Scientist: The target is a DUF4398 domain-containing protein from Gammaproteobacteria, with the sequence: MNNYLKPFAIGSLIVCLAACSPPAQEPDVDLVVLKQEIQQHTERLYWIHLRLDTASTEIADAQAAAQEGNVSAAGYHAGEAYRSIERADEALLELGEQLQKMVNLDQR

The starting nanobody, numbered sequentially, is: QVQLVESGGGLVQAGGSLRLSCAASGRTSSIDNVGWFRQAPGKEREIVGAINWSRGNAYYADSVRGRVTISRDYAQNTVYLQMNSLKPEDTAVYYCAADAYDYDDDSSDYDERDYWGQGTQVTVSS

Predicted structure:
């Protein structure tokens, strides 16, 4: 059956919820900025991938040159592979630092 | 310090072909890679492919593999995106982007510098 204490308690809860409700907020602009940063960082992964693909190509060229006895070309391509790997590693570390900064902003 | 200008967009019938151009100016010696990205309405921007500026090796996304070719004309500082067998789902704004390496990267603030063009609209009609 109807319980007057339930409607009364509900009424008090509704008033408390309305009084304790956070103010209405516009859509969070920080969310839009965060999505843009995540997309930018995602796009940086494609650059890292291409640097690794470039290194693989240089390694293949170094191996082909070595099989032909062309020591100078083999050394050149091995050096270029090393530089591409180094650039990919540096970009990966920077990406990790930027992602950590985004996590640390949540601790504010 | 790098400026990119896309051109070649437009309306094309399904099954047709289109070639986009990305002309680079400024400190083009600092460019490591050039990529093509696209954004269809209501979707996130996605990679189409990329090319290493000095070596010419290229990467292609699975969604376009076999239908696109990226090439460069080093003398003209221009990267091309040749698209064949176009489909309505290829309709998007296409962006050229460059990944440049700063000579001052020995600083404690190691950042890639990304440069973007303004985009060019490609519309594929059925």
């Amino acid at each position: 059956m109807n319980n007057y204490l339930k409607p009364f308690a509900i009424g008090s809860l509704i008033v408390c919820l309305a009084a304790c409700s956070p103010p209405a907020q516009e859509p969070d602009v920080d969310l839009v900025v965060l999505k843009q940063e995540i997309q930018q960082h995602t796009e940086r992964l494609y650059w890292i991938h291409l640097r690794l693909d470039t290194a693989s190509t240089e390694i293949a060229d170094a191996q082909a040159a070595a099989q032909e006895g062309n020591v100078s070309a083999a050394g050149y391509h091995a050096g270029e592979a090393y530089r591409s790997i180094e650039r990919a590693d540096e970009a990966l570390l920077e990406l990790g630092e930027q992602l950590q900064k985004m996590v640390n902003l949540d601790q504010r | 310090q790098v400026q990119l200008v896309e051109s070649g967009g437009g309306l094309v019938q399904a099954g047709g072909s289109l070639r986009l151009s990305c002309a680079a100016s400024g400190r083009t010696s600092s460019i490591d890679n050039v990529g093509w990205f696209r954004q269809a309405p209501g979707k996130e921007r996605e990679i189409v492919g990329a090319i290493n500026w000095s070596r010419g090796n290229a990467y292609y996304a699975d969604s376009v593999r076999g239908r696109v070719t990226i090439s460069r004309d080093y003398a003209q500082n221009t990267v091309y995106l040749q698209m064949n067998s176009l489909k309505p789902e290829d309709t998007a704004v296409y962006y050229c982007a460059a990944d440049a390496y700063d000579y001052d990267d020995d600083s404690s603030d190691y950042d890639e510098r990304d440069y973007w063009g303004q985009g060019t609209q490609v519309t594929v009609s059925s």

Colleague: Every structure and outcome here is a computed prediction, not a laboratory measurement.

Scientist: The first step is N33R in CDR1, where the binder's Asn33 rests against target Trp47 and Leu50. Would you expect a stronger or weaker binder?

Colleague: Much weaker, by prediction, with no reliable binding pose. A long, positive side chain may fit poorly so near the target's Arg51. The starting design remains our reference, the best so far.

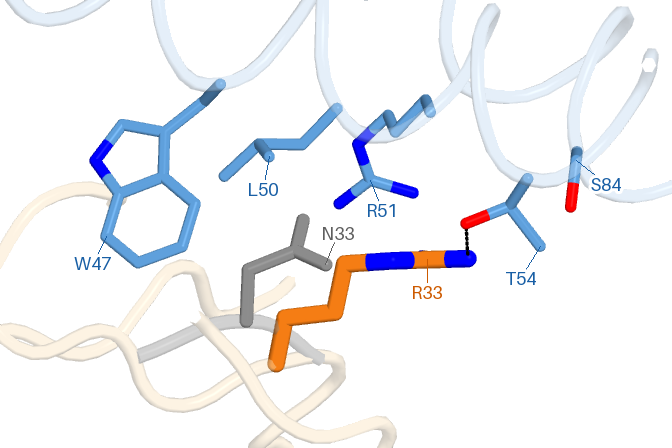
N33R near target Trp47, Leu50 and Arg51, with the old side chain gray, the new one orange and target residues blue. These views use one predicted model apiece and draw its polar contacts as dashes; only those that persist from model to model count as bonds in the text.

Scientist: The binder's Ala50, in CDR2, only grazes target Trp47 and Leu50. What does A50S do to predicted binding?

Colleague: It becomes far weaker, and the pose is uncertain. A hydroxyl may be costly to bury against those hydrophobic side chains. Alanine stays.

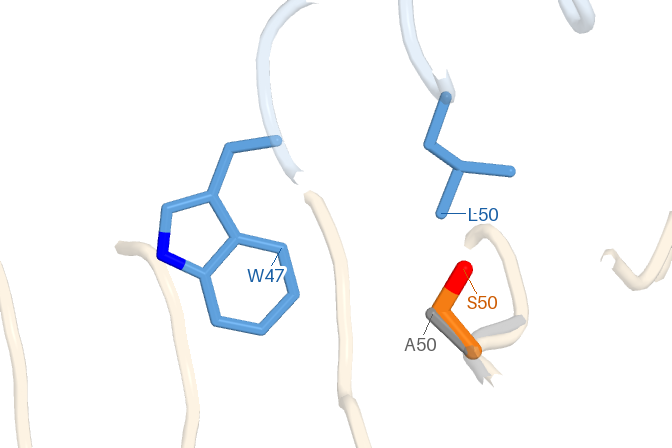
A50S overlaid on the earlier pose, beside target Trp47 and Leu50.

Scientist: In CDR3, Tyr110 lies against the target's Glu90. How does Y110R compare with the reference?

Colleague: It probably matches it, so it isn't adopted. Arginine finds no lasting partner, not even that glutamate, which suggests the tyrosine's contact contributes little.

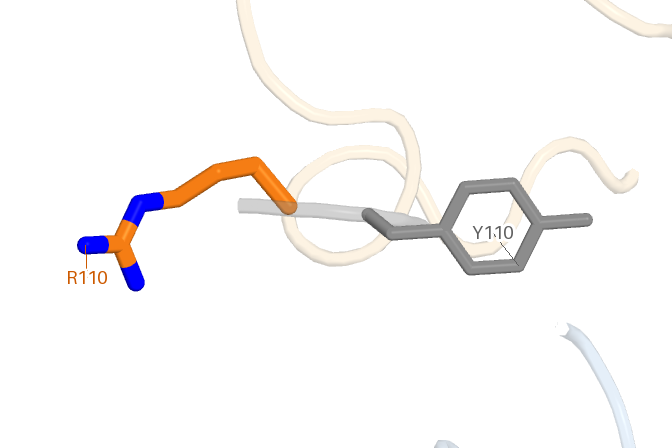
Y110R, with the old binder overlaid on the new pose and no target residue close enough to draw.

Scientist: Next come E112R and D114L together in CDR3. Glu112 packs and forms a salt bridge with target Arg51, while Asp114 hydrogen-bonds to target Trp47. Is predicted binding worse or better?

Colleague: Far worse, with no dependable pose, and both are dropped. Turning an attraction to Arg51 into a repulsion is a plausible cause, but this step cannot separate the two replacements.

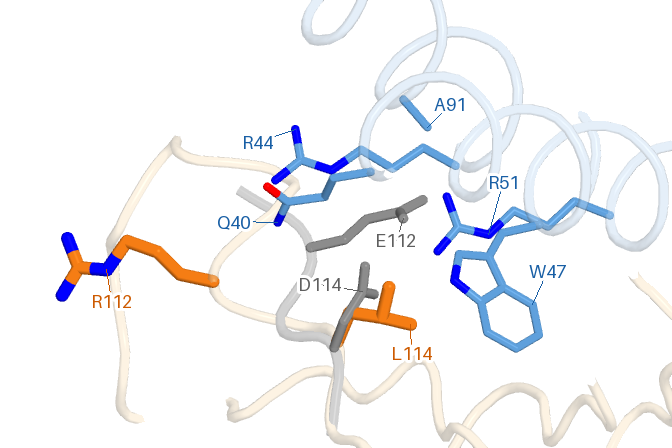
E112R and D114L overlaid on the earlier pose, near target Arg44, Trp47 and Arg51.

Scientist: Back to the binder's Asn33, against target Trp47 and Leu50. True or false: N33V weakens predicted binding.

Colleague: True, and greatly; no convincing pose emerges, so the reference stands. Hydrophobicity alone seems insufficient here. Valine's branched shape or lack of a polar group may be the trouble.

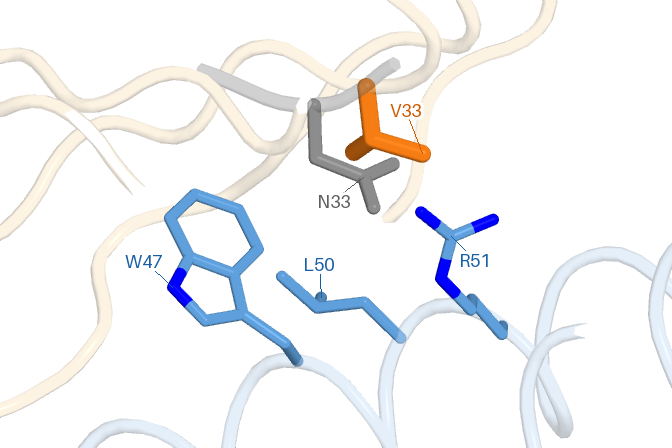
N33V beside target Trp47, Leu50 and Arg51.

Scientist: Ala98 in CDR3 just brushes target Trp47. Is the A98P variant predicted to bind more strongly than the reference?

Colleague: No, more weakly, so alanine stays. Proline also just brushes Trp47, but the pose shifts. The binder's Asp99 gains a salt bridge to target Arg87, while its Asp32 loses one to Arg51, and its Asn57 and Ala97 lose packing on Thr54 and Trp47. Proline's rigid backbone may reshape the loop's base.

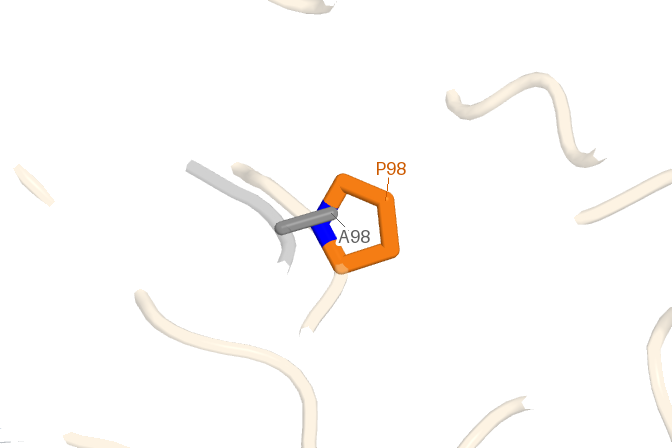
A98P, with no target residue close enough to draw.

Scientist: Now Y59R with D99T. Tyr59 in CDR2 leans on target His49; Asp99 in CDR3 packs on target Trp47 and forms a salt bridge with Arg51. Would you expect stronger or weaker binding?

Colleague: Neither; the prediction is comparable, and the reference holds. Arg59 hydrogen-bonds to His49, forms a salt bridge with target Asp53, and packs on both and Leu50. Thr99 keeps Trp47 but loses Arg51. The binder's Asp114 trades its Trp47 bond for a salt bridge with target Arg44. Gains and losses may cancel.

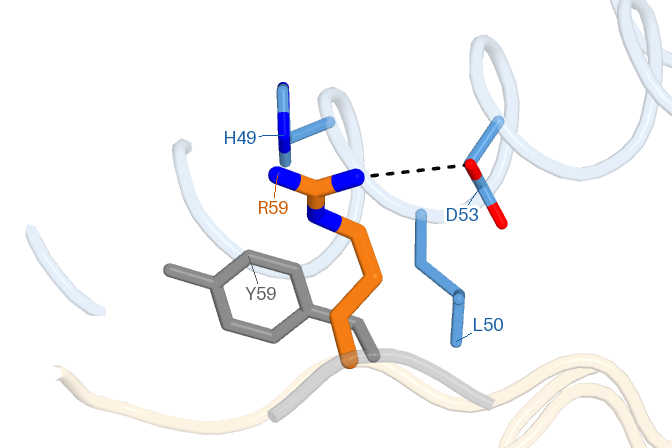
Y59R beside target His49, Leu50 and Asp53.

Scientist: What does Y59Q alone do to predicted binding, again replacing the tyrosine on target His49?

Colleague: Essentially nothing, and it isn't kept. Glutamine hydrogen-bonds to target His49 and Asp53 and packs on both and Leu50, while the binder's Ala97 loses Trp47. The position seems tolerant, and new hydrogen bonds may merely replace bonds to water.

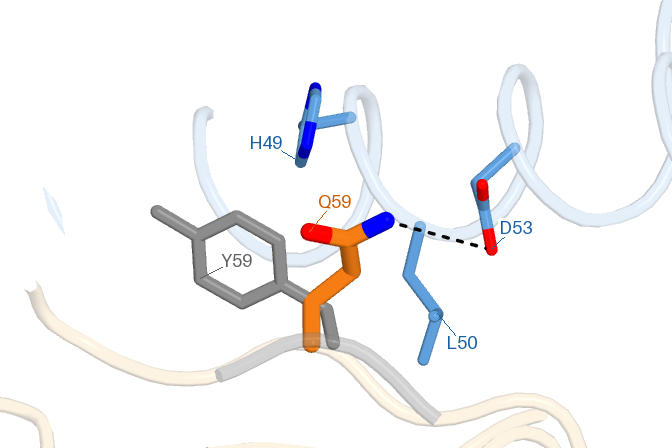
Y59Q beside target His49, Leu50 and Asp53.

Scientist: How does N33Y, replacing the asparagine on target Trp47 and Leu50, compare with the reference?

Colleague: It probably outperforms it, and becomes the new reference. Tyr33 packs on target Trp47, Leu50 and Arg51, and hydrogen-bonds to Thr54 and the backbone of Leu50 and Arg51. A flat ring with a polar tip seems to suit this mixed surface. The pose shifts: the binder's Asp32 packs on Arg51, its Ala50 meets Tyr46 and its Glu44 pairs with Lys35, while its Asn57 lets go of Asp53 and Thr54.

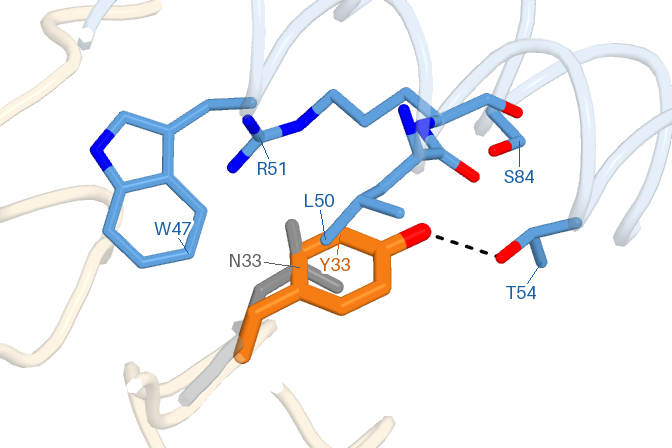
N33Y among target Trp47, Leu50, Arg51 and Thr54.

Scientist: The binder's Asp99 still packs on target Trp47 and pairs with Arg51. Is predicted binding worse or better with D99N?

Colleague: Better, and it is carried forward. Asparagine keeps the packing and holds Arg51 through a hydrogen bond. A neutral amide may be cheaper to bury beside tryptophan than a charged carboxylate.

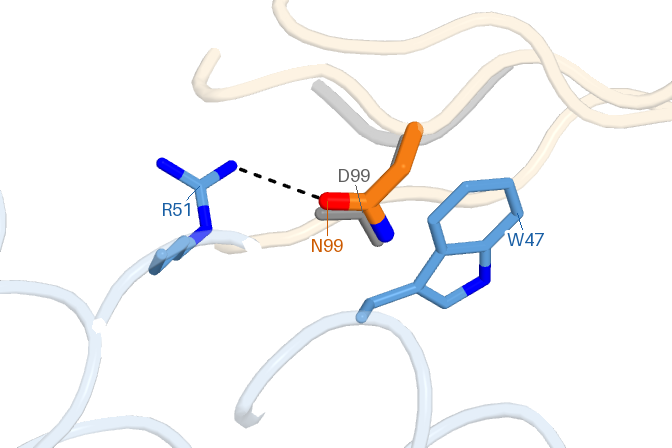
D99N beside target Trp47 and Arg51.

Scientist: The binder's Tyr33 packs on target Trp47, Leu50 and Arg51, bonding to the backbone and Thr54. True or false: Y33L weakens predicted binding.

Colleague: True, by a wide margin, so tyrosine stays. Leucine touches the same three residues but makes none of those hydrogen bonds. Elsewhere, the binder's Asp32 and Ala50 lose packing and its Asn57 replaces Asn52 at target Thr54. The ring and hydroxyl apparently supply something hydrophobic bulk cannot.

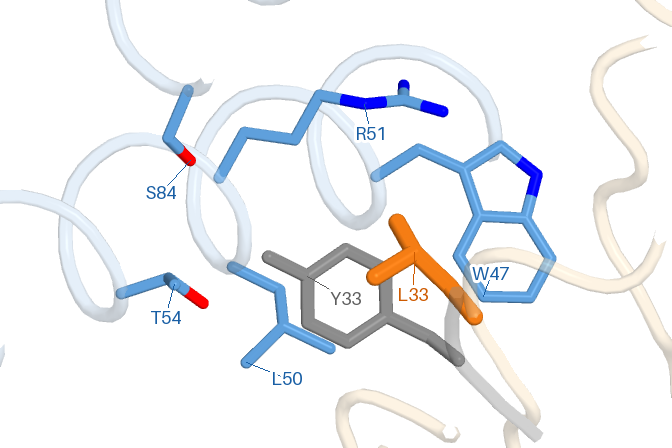
Y33L among target Trp47, Leu50, Arg51 and Thr54.

Scientist: Take Y33N with S108G, replacing that same tyrosine and a CDR3 serine with no stable target contact. Is this variant predicted to be stronger than the reference?

Colleague: No, weaker, and neither is kept. Asn33 touches only target Trp47 and Leu50, and Gly108 finds no partner. The binder's Asn57 regains its bonds to Asp53 and Thr54, evidently without compensating. Losing tyrosine is the likely cause, though glycine's effect isn't isolated.

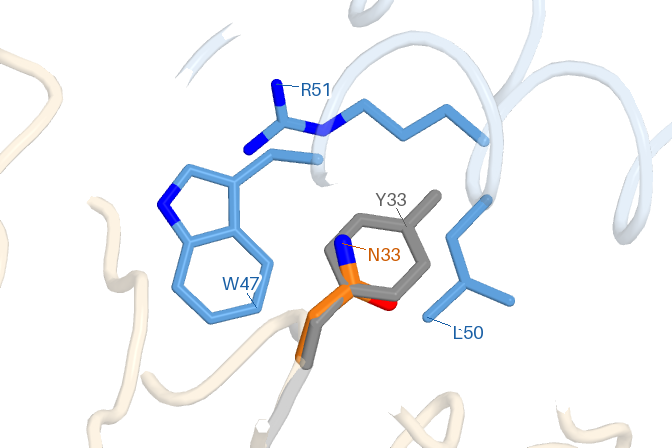
Y33N near target Trp47, Leu50 and Arg51, with the old binder overlaid on the new pose.

Scientist: Arg55 in CDR2 forms salt bridges with target Glu58 and Asp61. Would you expect R55L to give a stronger or weaker binder?

Colleague: Weaker, in the prediction, so arginine stays. Leucine only rests against Glu58, although the binder's Ala97 regains Trp47 and its Glu112 pairs with Arg51. This acidic patch appears to favor a positive partner.

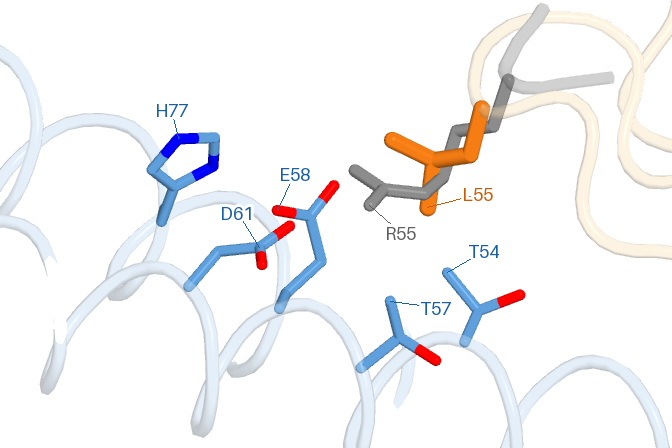
R55L near target Glu58 and Asp61.

Scientist: Now Y59E with D111K. The binder's Tyr59 currently packs on target Leu50 and Asp53 and hydrogen-bonds to the latter; Asp111 in CDR3 has no lasting contact. What happens to predicted binding?

Colleague: It becomes stronger, and both join the reference. Glu59 hydrogen-bonds to target Tyr46 and His49 and packs on Tyr46 and Leu50, despite sitting near the like-charged Asp53. Lys111 forms a salt bridge with target Glu94. The binder's Ala50 and Ala97 gain packing, while its Asp114 loses the Trp47 bond. Either replacement, or both, could be responsible.

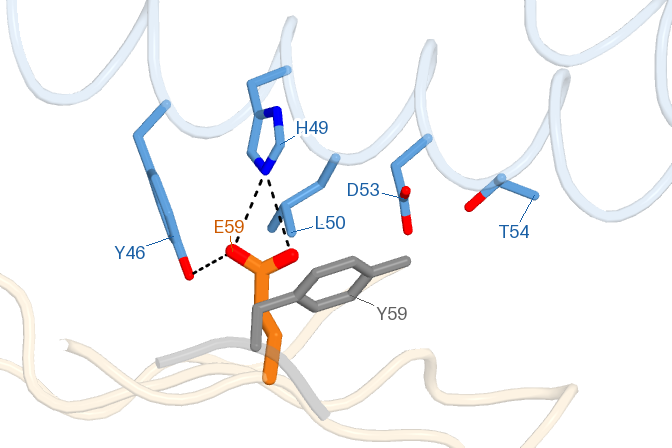
Y59E near target Tyr46, His49, Leu50 and Asp53.

Scientist: How does Y33S with D114L compare? The binder's Tyr33 packs on target Trp47, Leu50 and Arg51 and bonds to Thr54 and the Leu50 backbone; its Asp114 now only skims Trp47.

Colleague: It is predicted to fall far below the reference, and both are dropped. Ser33 retains only Trp47, which Leu114 also packs against. The binder's Asp32 and Ala50 lose packing on Arg51 and Leu50. Serine is probably too small to do tyrosine's work, though this step alone cannot assign the loss.

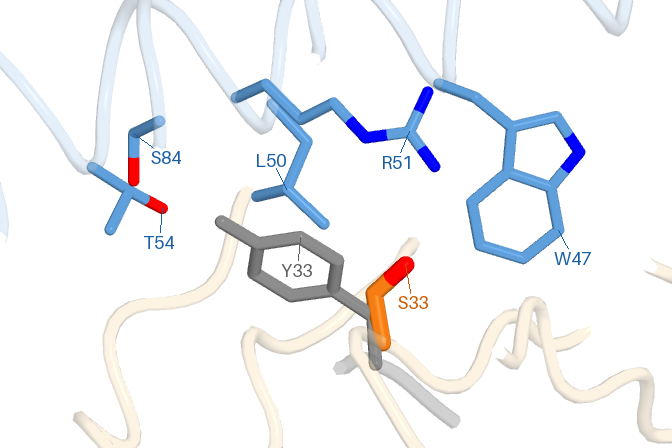
Y33S near target Trp47, Leu50, Arg51 and Thr54.

Scientist: With D114L alone, replacing the aspartate that skims target Trp47, is predicted binding worse or better?

Colleague: Most likely neither, so the reference stands. Leucine packs on Trp47 without evident benefit. That points to Y33S in the previous step and, less directly because the background differs, to E112R earlier.

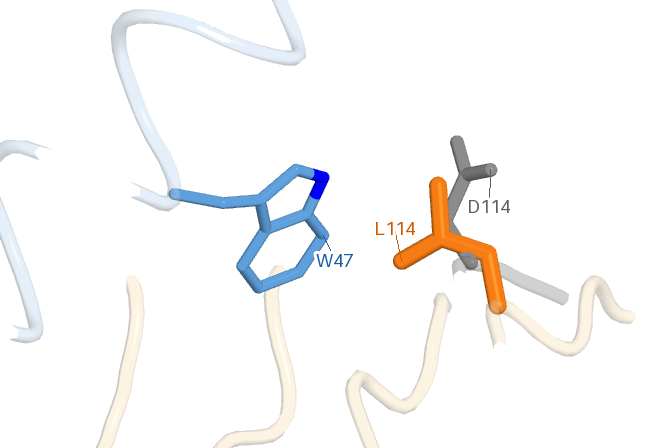
D114L beside target Trp47.

Scientist: Which design is best overall?

Colleague: The one carrying N33Y, Y59E, D99N and D111K, predicted to bind far better than the start, with a confidently modelled interface: QVQLVESGGGLVQAGGSLRLSCAASGRTSSIDYVGWFRQAPGKEREIVGAINWSRGNAEYADSVRGRVTISRDYAQNTVYLQMNSLKPEDTAVYYCAANAYDYDDDSSDYKERDYWGQGTQVTVSS

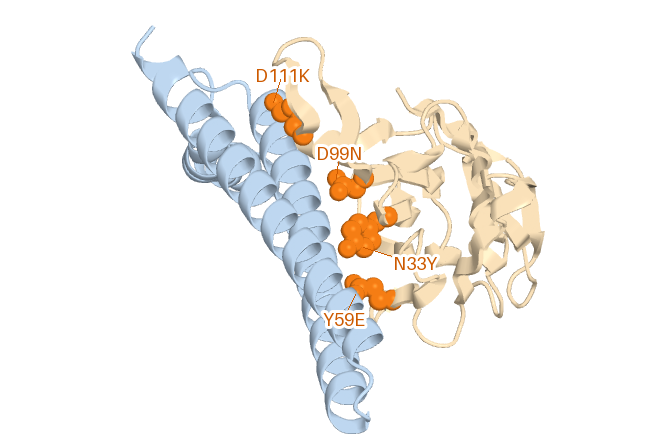
The final complex, with the target pale blue, the binder pale orange and side chains that differ from the start as orange spheres.

Scientist: What does this target want from a binder?

Colleague: The predictions favor covering the helical face around its Trp47, Leu50 and Arg51. On the binder, that means tyrosine at 33 for packing and hydrogen bonds, a small nonpolar alanine at 50, and a neutral amide at 99, with Asp32 pairing with target Arg51 and Arg87. Framework Phe37, Arg45, Ile47 and Trp116 extend the contact across target Glu43 and Tyr46, though none was varied.

At the edges, they favor Arg55 facing target Glu58 and Asp61, and the combination of Glu59 near Tyr46 and His49 with Lys111 opposite Glu94. Binder positions 110 and 114 look tolerant. They disfavor smaller, aliphatic or positive residues at 33, serine at 50, proline at 98, leucine at 55 and, less certainly, arginine at 112.